# Substitutions in a minibinder against a DUF4276 family protein

The starting design was a 65-residue, three-helix minibinder modelled against a DUF4276 family protein from Sphingobacteriaceae.

Target sequence: MIKVGLVGEDPNDTSAIKNLLEKRYKDRVLFKPLVKGIKGHQLDSPKIKKSLPIEFEDQECKFIVYIRDLDAFKSQEDKLQAKRQWFKDLDELVNNAGILLLNIWELEALIFGDIETFNKIHSIDHKFKSDPMKVKDPKGELKRITSKSKKRFHESHCPEIFKQLDIDKIEAKCSCFKDFIVEFDEKLKN

Starting design: QEEEDARLERFLALFETPEEKAFLRRYRARRRSARRLAASGDEEGEEELERLRDEFWRFLLENLP

Computed backbone of the complex, before any changes:
Amino acid sequence: MIKVGLVGEDPNDTSAIKNLLEKRYKDRVLFKPLVKGIKGHQLDSPKIKKSLPIEFEDQECKFIVYIRDLDAFKSQEDKLQAKRQWFKDLDELVNNAGILLLNIWELEALIFGDIETFNKIHSIDHKFKSDPMKVKDPKGELKRITSKSKKRFHESHCPEIFKQLDIDKIEAKCSCFKDFIVEFDEKLKN
Amino acid sequence: QEEEDARLERFLALFETPEEKAFLRRYRARRRSARRLAASGDEEGEEELERLRDEFWRFLLENLP
């Protein structure tokens, strides 16, 4: 059983990704959230620099998966580099063997990779044939398409939604997630 | 014991004030005892490890900028 640390902007994001990955990896990987109680803006604070090395060693993790929203598209190079630098600055405090899962725009974009499951959960019949990685404001779009449903979308639903999503469909349709999976699978072989 | 002592020295270097360092020493000692109980299959040891982790995070959140 390989122990893999999780660091994210908030418990909502970390729990959602953990629930999705467990559908494929629960028999090989034990996922360990490392930064307990940290809010998103605190990821840049001295608190994480002091806690992360201690938590990483205490939880006996082999490496860390860092989960962050880009809040932009990949073509916005300055924003991309800022998030990559954040990743590098944190991972050098442990073992430089970590992986960045950088959500294009935000976490909720992944839901568009399996819109059929989302439809069932929220009692809607939305048709989506486009590229999930090109959806601007995915959170807002999910709220818009469920606005007239009795089961409206709220971001706090993401952990439970992600537990139900088809990870194969997400990987096939969401290039940022596909890129992460390729790297993650390679890391697990070593 | 030697690995834990080396670990403690590395971790102490991350902190600046005597109060922070005293907390970390106490936390590490209590954690070491709880880990021995958990390794023997003692359910109380696992529960103590969780409590100590919560105390560690509470201390960080309350005492650092």

Binder Phe11, Leu14, Phe15 and Phe56 gathered around Ile54 on a target helix, while binder Trp57 and Leu61 reached a neighboring loop. Several binder arginines paired with target Glu55, Glu57, Asp58 and Glu60. All structures and binding effects described here were computed and would need confirming by experiment.

## L60I

Binder Leu60, in the third helix, rested against target Ser51. Its substitution by isoleucine was computed to be favorable, making this candidate the incumbent, the design on which further changes were built. Ile60 kept Ser51 and also reached target Lys47, suggesting that its branching fitted the site better.

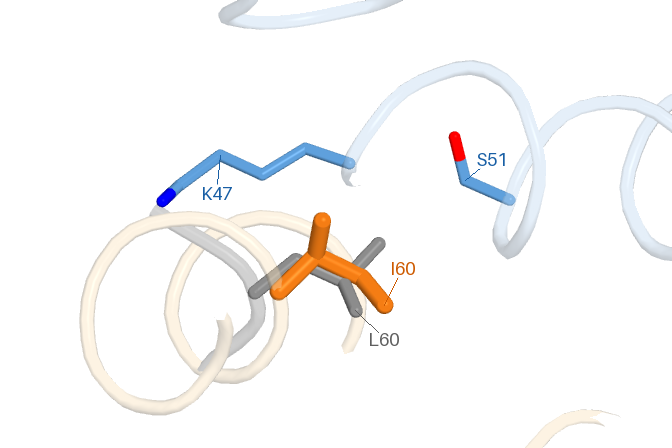
L60I beside target Lys47 and Ser51, with the old side chain gray, the new one orange and target residues blue. Each close-up shows one of several predicted models, with close polar atoms joined by dashes; a bond that most other predictions lack is treated as absent in the text.

## R31E/I60T

Binder Arg31 bonded to the side chain and backbone of target Asp58, and Ile60 touched target Lys47 and Ser51. Predicted binding was far weaker with these substitutions. No reliable pose emerged, although charge repulsion from Asp58 and reduced nonpolar packing were plausible causes.

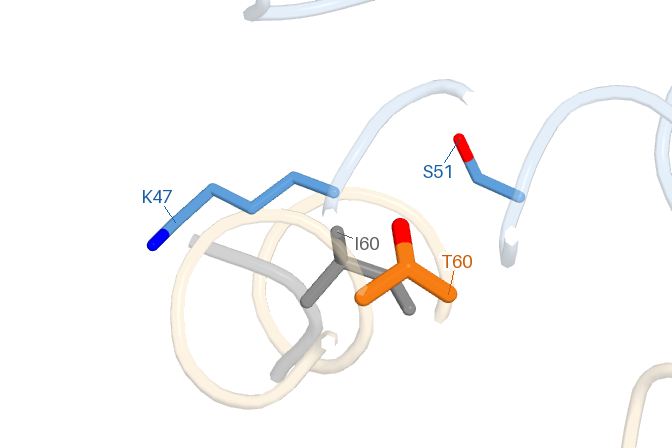
I60T overlaid on the incumbent's pose, with target Lys47 and Ser51.

## F56N/L61E

Binder Phe56 covered target Ser51 and Ile54, while Leu61 lay against target Gly37 and Lys47. This candidate was expected to be a weaker binder. Glu61 hydrogen-bonded to target Gln42 and, through its backbone, Lys47, but Asn56 made no lasting contact. The new bonds probably could not replace the lost packing.

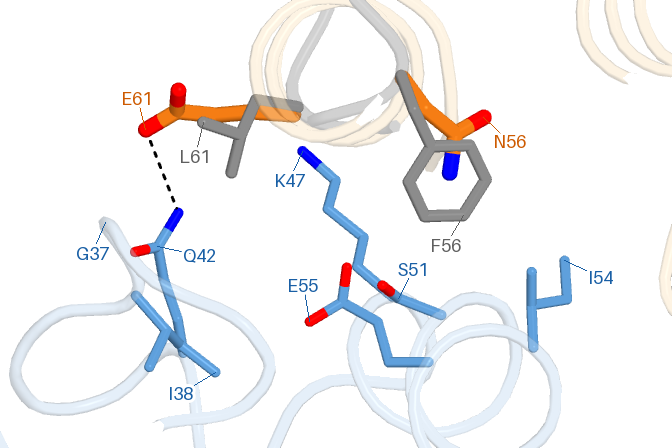
F56N/L61E amid target Gly37, Gln42, Lys47, Ser51 and Ile54.

## W57V/I60H

Binder Trp57 spanned target Val35, Lys36, Ile38 and Ser51 and hydrogen-bonded to Glu55; Ile60 met target Lys47 and Ser51. The pair was computed to be unfavorable. Val57 retained only Val35 and His60 merely grazed its neighbors, so poorer surface coverage was the likely cost.

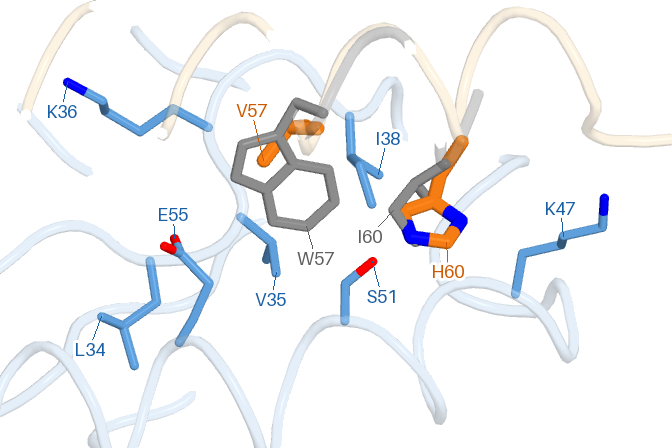
W57V/I60H with target Val35, Lys36, Ile38, Lys47, Ser51 and Glu55.

## L61K/P65D

Binder Leu61 touched target Gly37 and Lys47, and the backbone of terminal Pro65 bonded to that lysine. Predicted binding was weaker after both were replaced. Lys61 bonded to the Gly37 backbone and touched target Ile38, while Asp65 disengaged. Packing lost at binder Leu14 and Phe15 may have outweighed the gains.

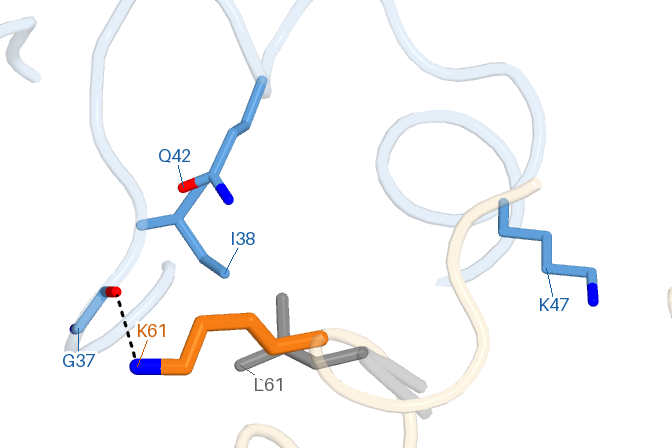
L61K near target Gly37, Ile38, Gln42 and Lys47.

## F15Y/R53M

Binder Phe15, in a loop, contacted target Lys50 and Ile54. Binder Arg53 paired with target Glu55 and bonded to the backbone of Pro33 and Leu34. The substitutions were computed to be strongly unfavorable. Tyr15 kept its packing and added a bond to the Lys50 backbone, whereas Met53 only leaned on Glu55. Losing arginine's polar bonds was the likelier cause, though it was not isolated.

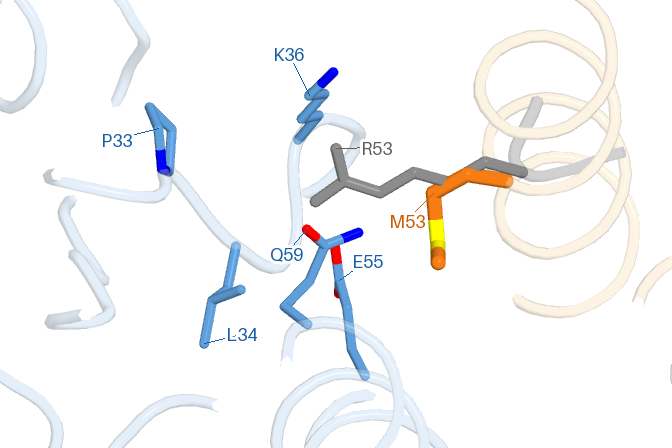
R53M with target Pro33, Leu34, Lys36, Glu55 and Gln59.

## L14Q

In the binder's first helix, Leu14 nestled among target Lys50, Pro53 and Ile54. Glutamine made predicted binding far weaker. It only brushed target Lys49 and Lys50, suggesting that a flexible amide could not reproduce leucine's fit on this largely nonpolar patch.

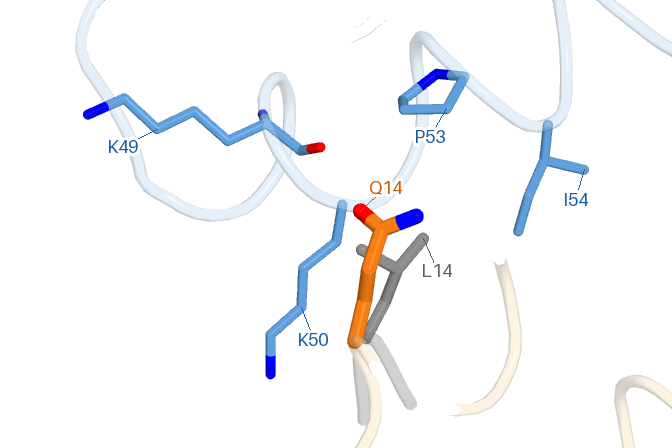
L14Q beside target Lys49, Lys50, Pro53 and Ile54.

## I60W/L61R

Binder Ile60 and Leu61 together covered target Gly37, Lys47 and Ser51. The candidate was expected to be a much weaker binder. Trp60 hydrogen-bonded to Ser51, and Arg61 to the backbone of target Lys36, but binder Leu64 lost its backbone bond to Lys47. The added bulk may have unsettled the end of the helix.

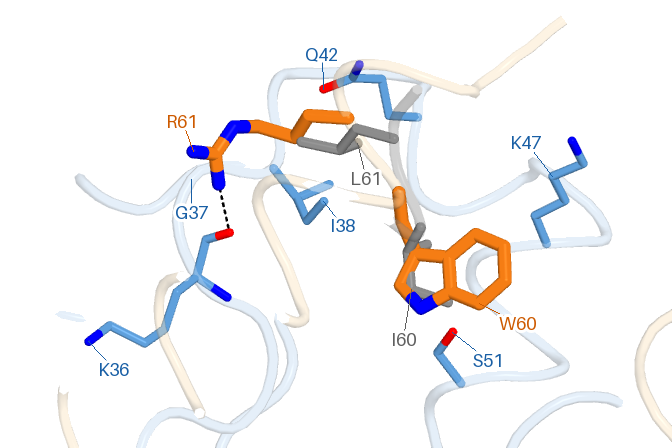
I60W/L61R amid target Lys36, Gly37, Lys47 and Ser51.

## E16D/L24V

Binder Glu16, in a loop, skimmed target Lys50, and Leu24, in the second helix, scarcely reached target Ile54. Predicted binding was stronger, and both substitutions joined L60I in the incumbent. Asp16 formed a salt bridge with Lys50, while Val24 had no persistent contact. Binder Tyr27 gained a hydrogen bond to target Asp58, and binder Arg10 lost its bridge to target Glu57. The shorter acid may have been better placed, but neither change was tested alone.

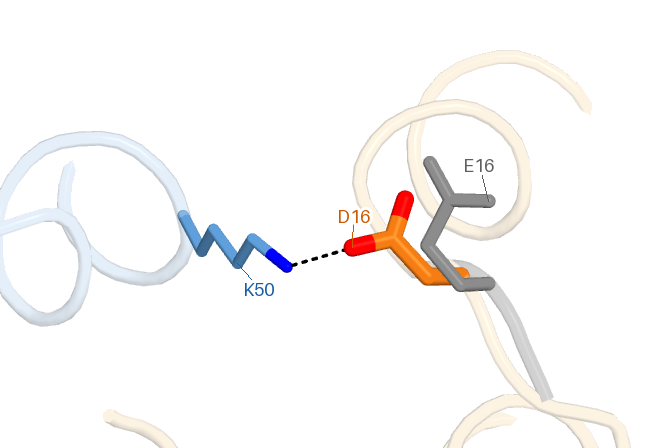
E16D beside target Lys50.

## L14Y/L61T

In the new incumbent, Leu14 touched target Pro53, and Leu61 touched target Gly37 and Lys47. Replacing both was computed to be highly unfavorable. Tyr14 met target Lys50 and Pro53, while Thr61 kept Gly37 and made a backbone bond to Lys47. These contacts did not explain the decline.

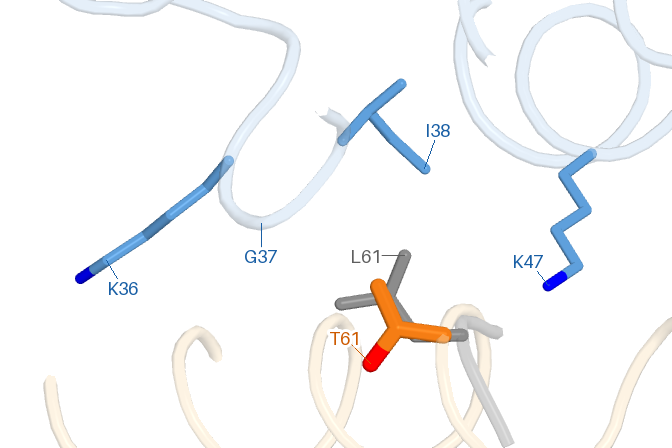
L61T near target Lys36, Gly37, Ile38 and Lys47.

## E50A/D54N

On the binder's third helix, Glu50 had no stable partner and Asp54 paired with target Lys36. Predicted binding was essentially unchanged, and the incumbent was retained. Neither new residue engaged the target, implying that this salt bridge contributed little.

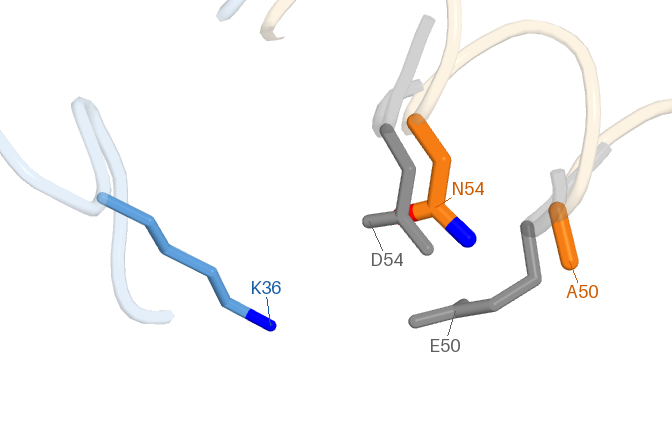
E50A/D54N with target Lys36.

## R31S/F56M

Binder Arg31 held target Asp58, and Phe56 lay across target Ser51 and Ile54. A much weaker binder was expected from this pair. Ser31 lost hold of the target and Met56 kept only Ile54, so the missing charge pair, the missing ring or both were probably responsible.

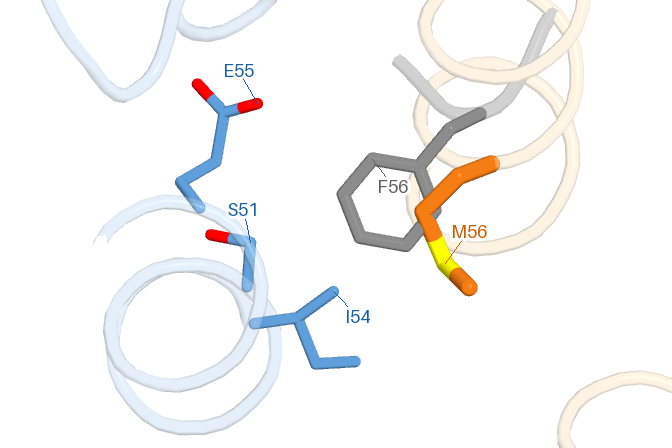
F56M beside target Ser51, Ile54 and Glu55.

## R28F

Arg28, in the binder's second helix, formed a salt bridge with target Asp58. Phenylalanine there was computed to be unfavorable. The ring settled against target Ile54, which apparently did not compensate for the lost charge pairing.

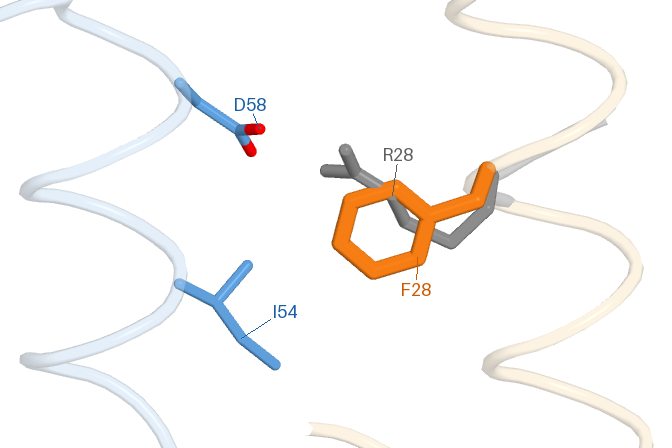
R28F with target Ile54 and Asp58.

## R35E/N63R

Binder Arg35 paired with target Glu60, while Asn63, late in the third helix, had no regular contact. This candidate was expected to be a stronger binder and became the incumbent. The contacts offered no clear reason: Glu35 gave up the bridge and sat near the like-charged target Asp58, and Arg63 found no partner. The backbone bond to target Lys47 made by binder Pro65 gave way to one from Leu61.

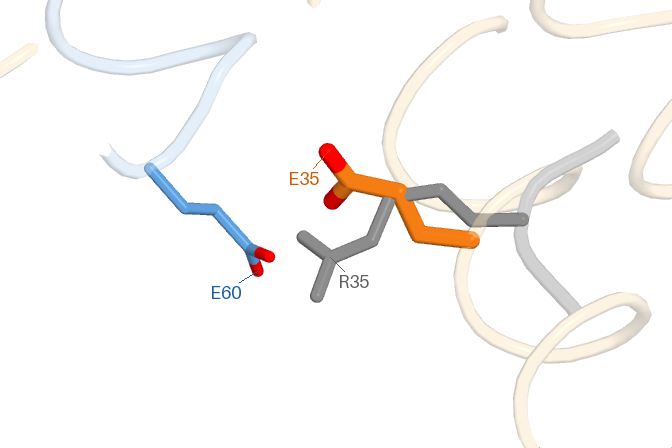
R35E beside target Glu60.

## R53M/L61Y

Binder Arg53 engaged target Pro33, Glu55 and Gln59, and Leu61 contacted target Gly37 and Lys47. Predicted binding became far weaker. The binder shifted, leaving Met53 in faint contact with target Asp58 and Gln59, and Tyr61 with Lys47. The substitutions may have removed anchors that positioned the third helix.

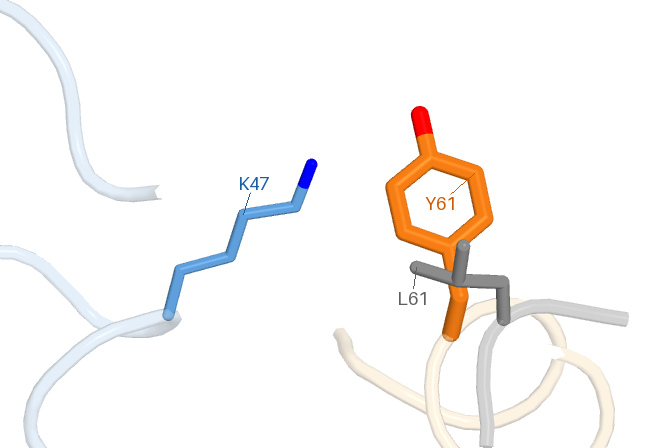
L61Y near target Lys47, with the incumbent overlaid on the candidate's pose.

## L14E/F15Y

Binder Leu14 and Phe15 jointly covered target Lys50, Pro53 and Ile54. The combination was computed to be strongly unfavorable. The pose was too uncertain to assign contacts, but a charge on this nonpolar patch would probably be costly.

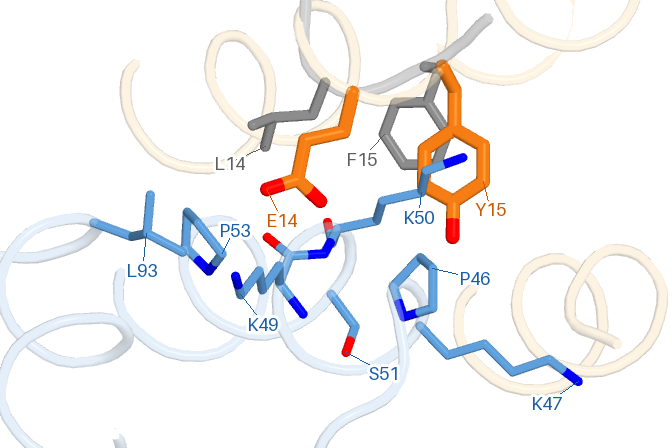
L14E/F15Y overlaid on the incumbent's pose, near target Lys49, Lys50, Ser51 and Pro53.

## L14M/E44A

Binder Leu14 rested on target Lys50 and Pro53, whereas Glu44 made no consistent contact. Predicted binding was much weaker, and the incumbent stood. In a shifted pose, Met14 touched target Pro53, Ile54 and Glu57, and Ala44 remained unengaged. Leucine's shape may therefore have mattered beyond its hydrophobicity, although an effect of E44A was not excluded.

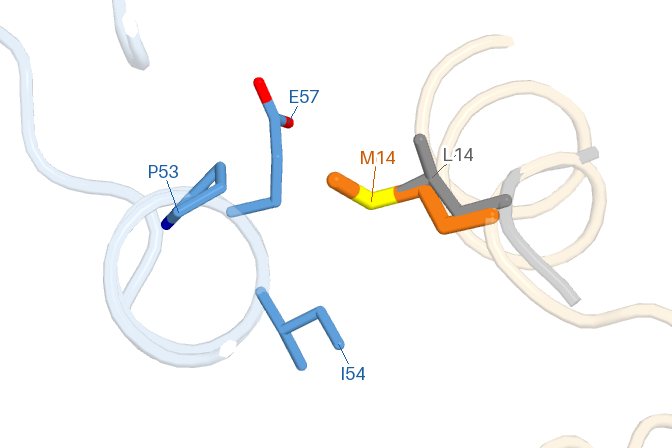
L14M near target Pro53, Ile54 and Glu57, with the incumbent overlaid on the candidate's pose.

## E16D/L24V/R35E/L60I/N63R

The best design carried these five substitutions, and its predicted binding was far stronger than that of the start, with a confidently modelled interface.

Final design: QEEEDARLERFLALFDTPEEKAFVRRYRARRRSAERLAASGDEEGEEELERLRDEFWRFILERLP

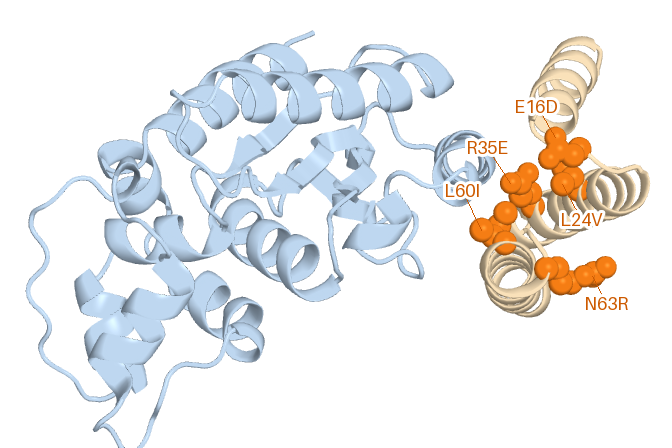
The whole final complex, with the target pale blue, the binder pale orange and substituted side chains as orange spheres.

The predictions favored a close-fitting nonpolar center, with binder Phe11, Leu14, Phe15 and Phe56 covering the target helix from Lys50 to Ile54. Leucine was preferred at binder position 14, where every candidate carrying a replacement fared much worse. Toward the target loop, they favored the broad ring of Trp57 and aliphatic Ile60 and Leu61, although the evidence at positions 15, 56, 57 and 61 came only from paired substitutions.

Around this center, the favored arrangement set binder Arg28 and Arg31 against target Asp58, binder Arg53 against target Glu55, and binder Asp16 against target Lys50. Salt bridges from binder positions 10, 35 and 54 appeared dispensable. The predictions argued against removing the arginines facing Asp58 and Glu55, and against trading fitted nonpolar side chains for polar or bulkier ones, even when these added hydrogen bonds.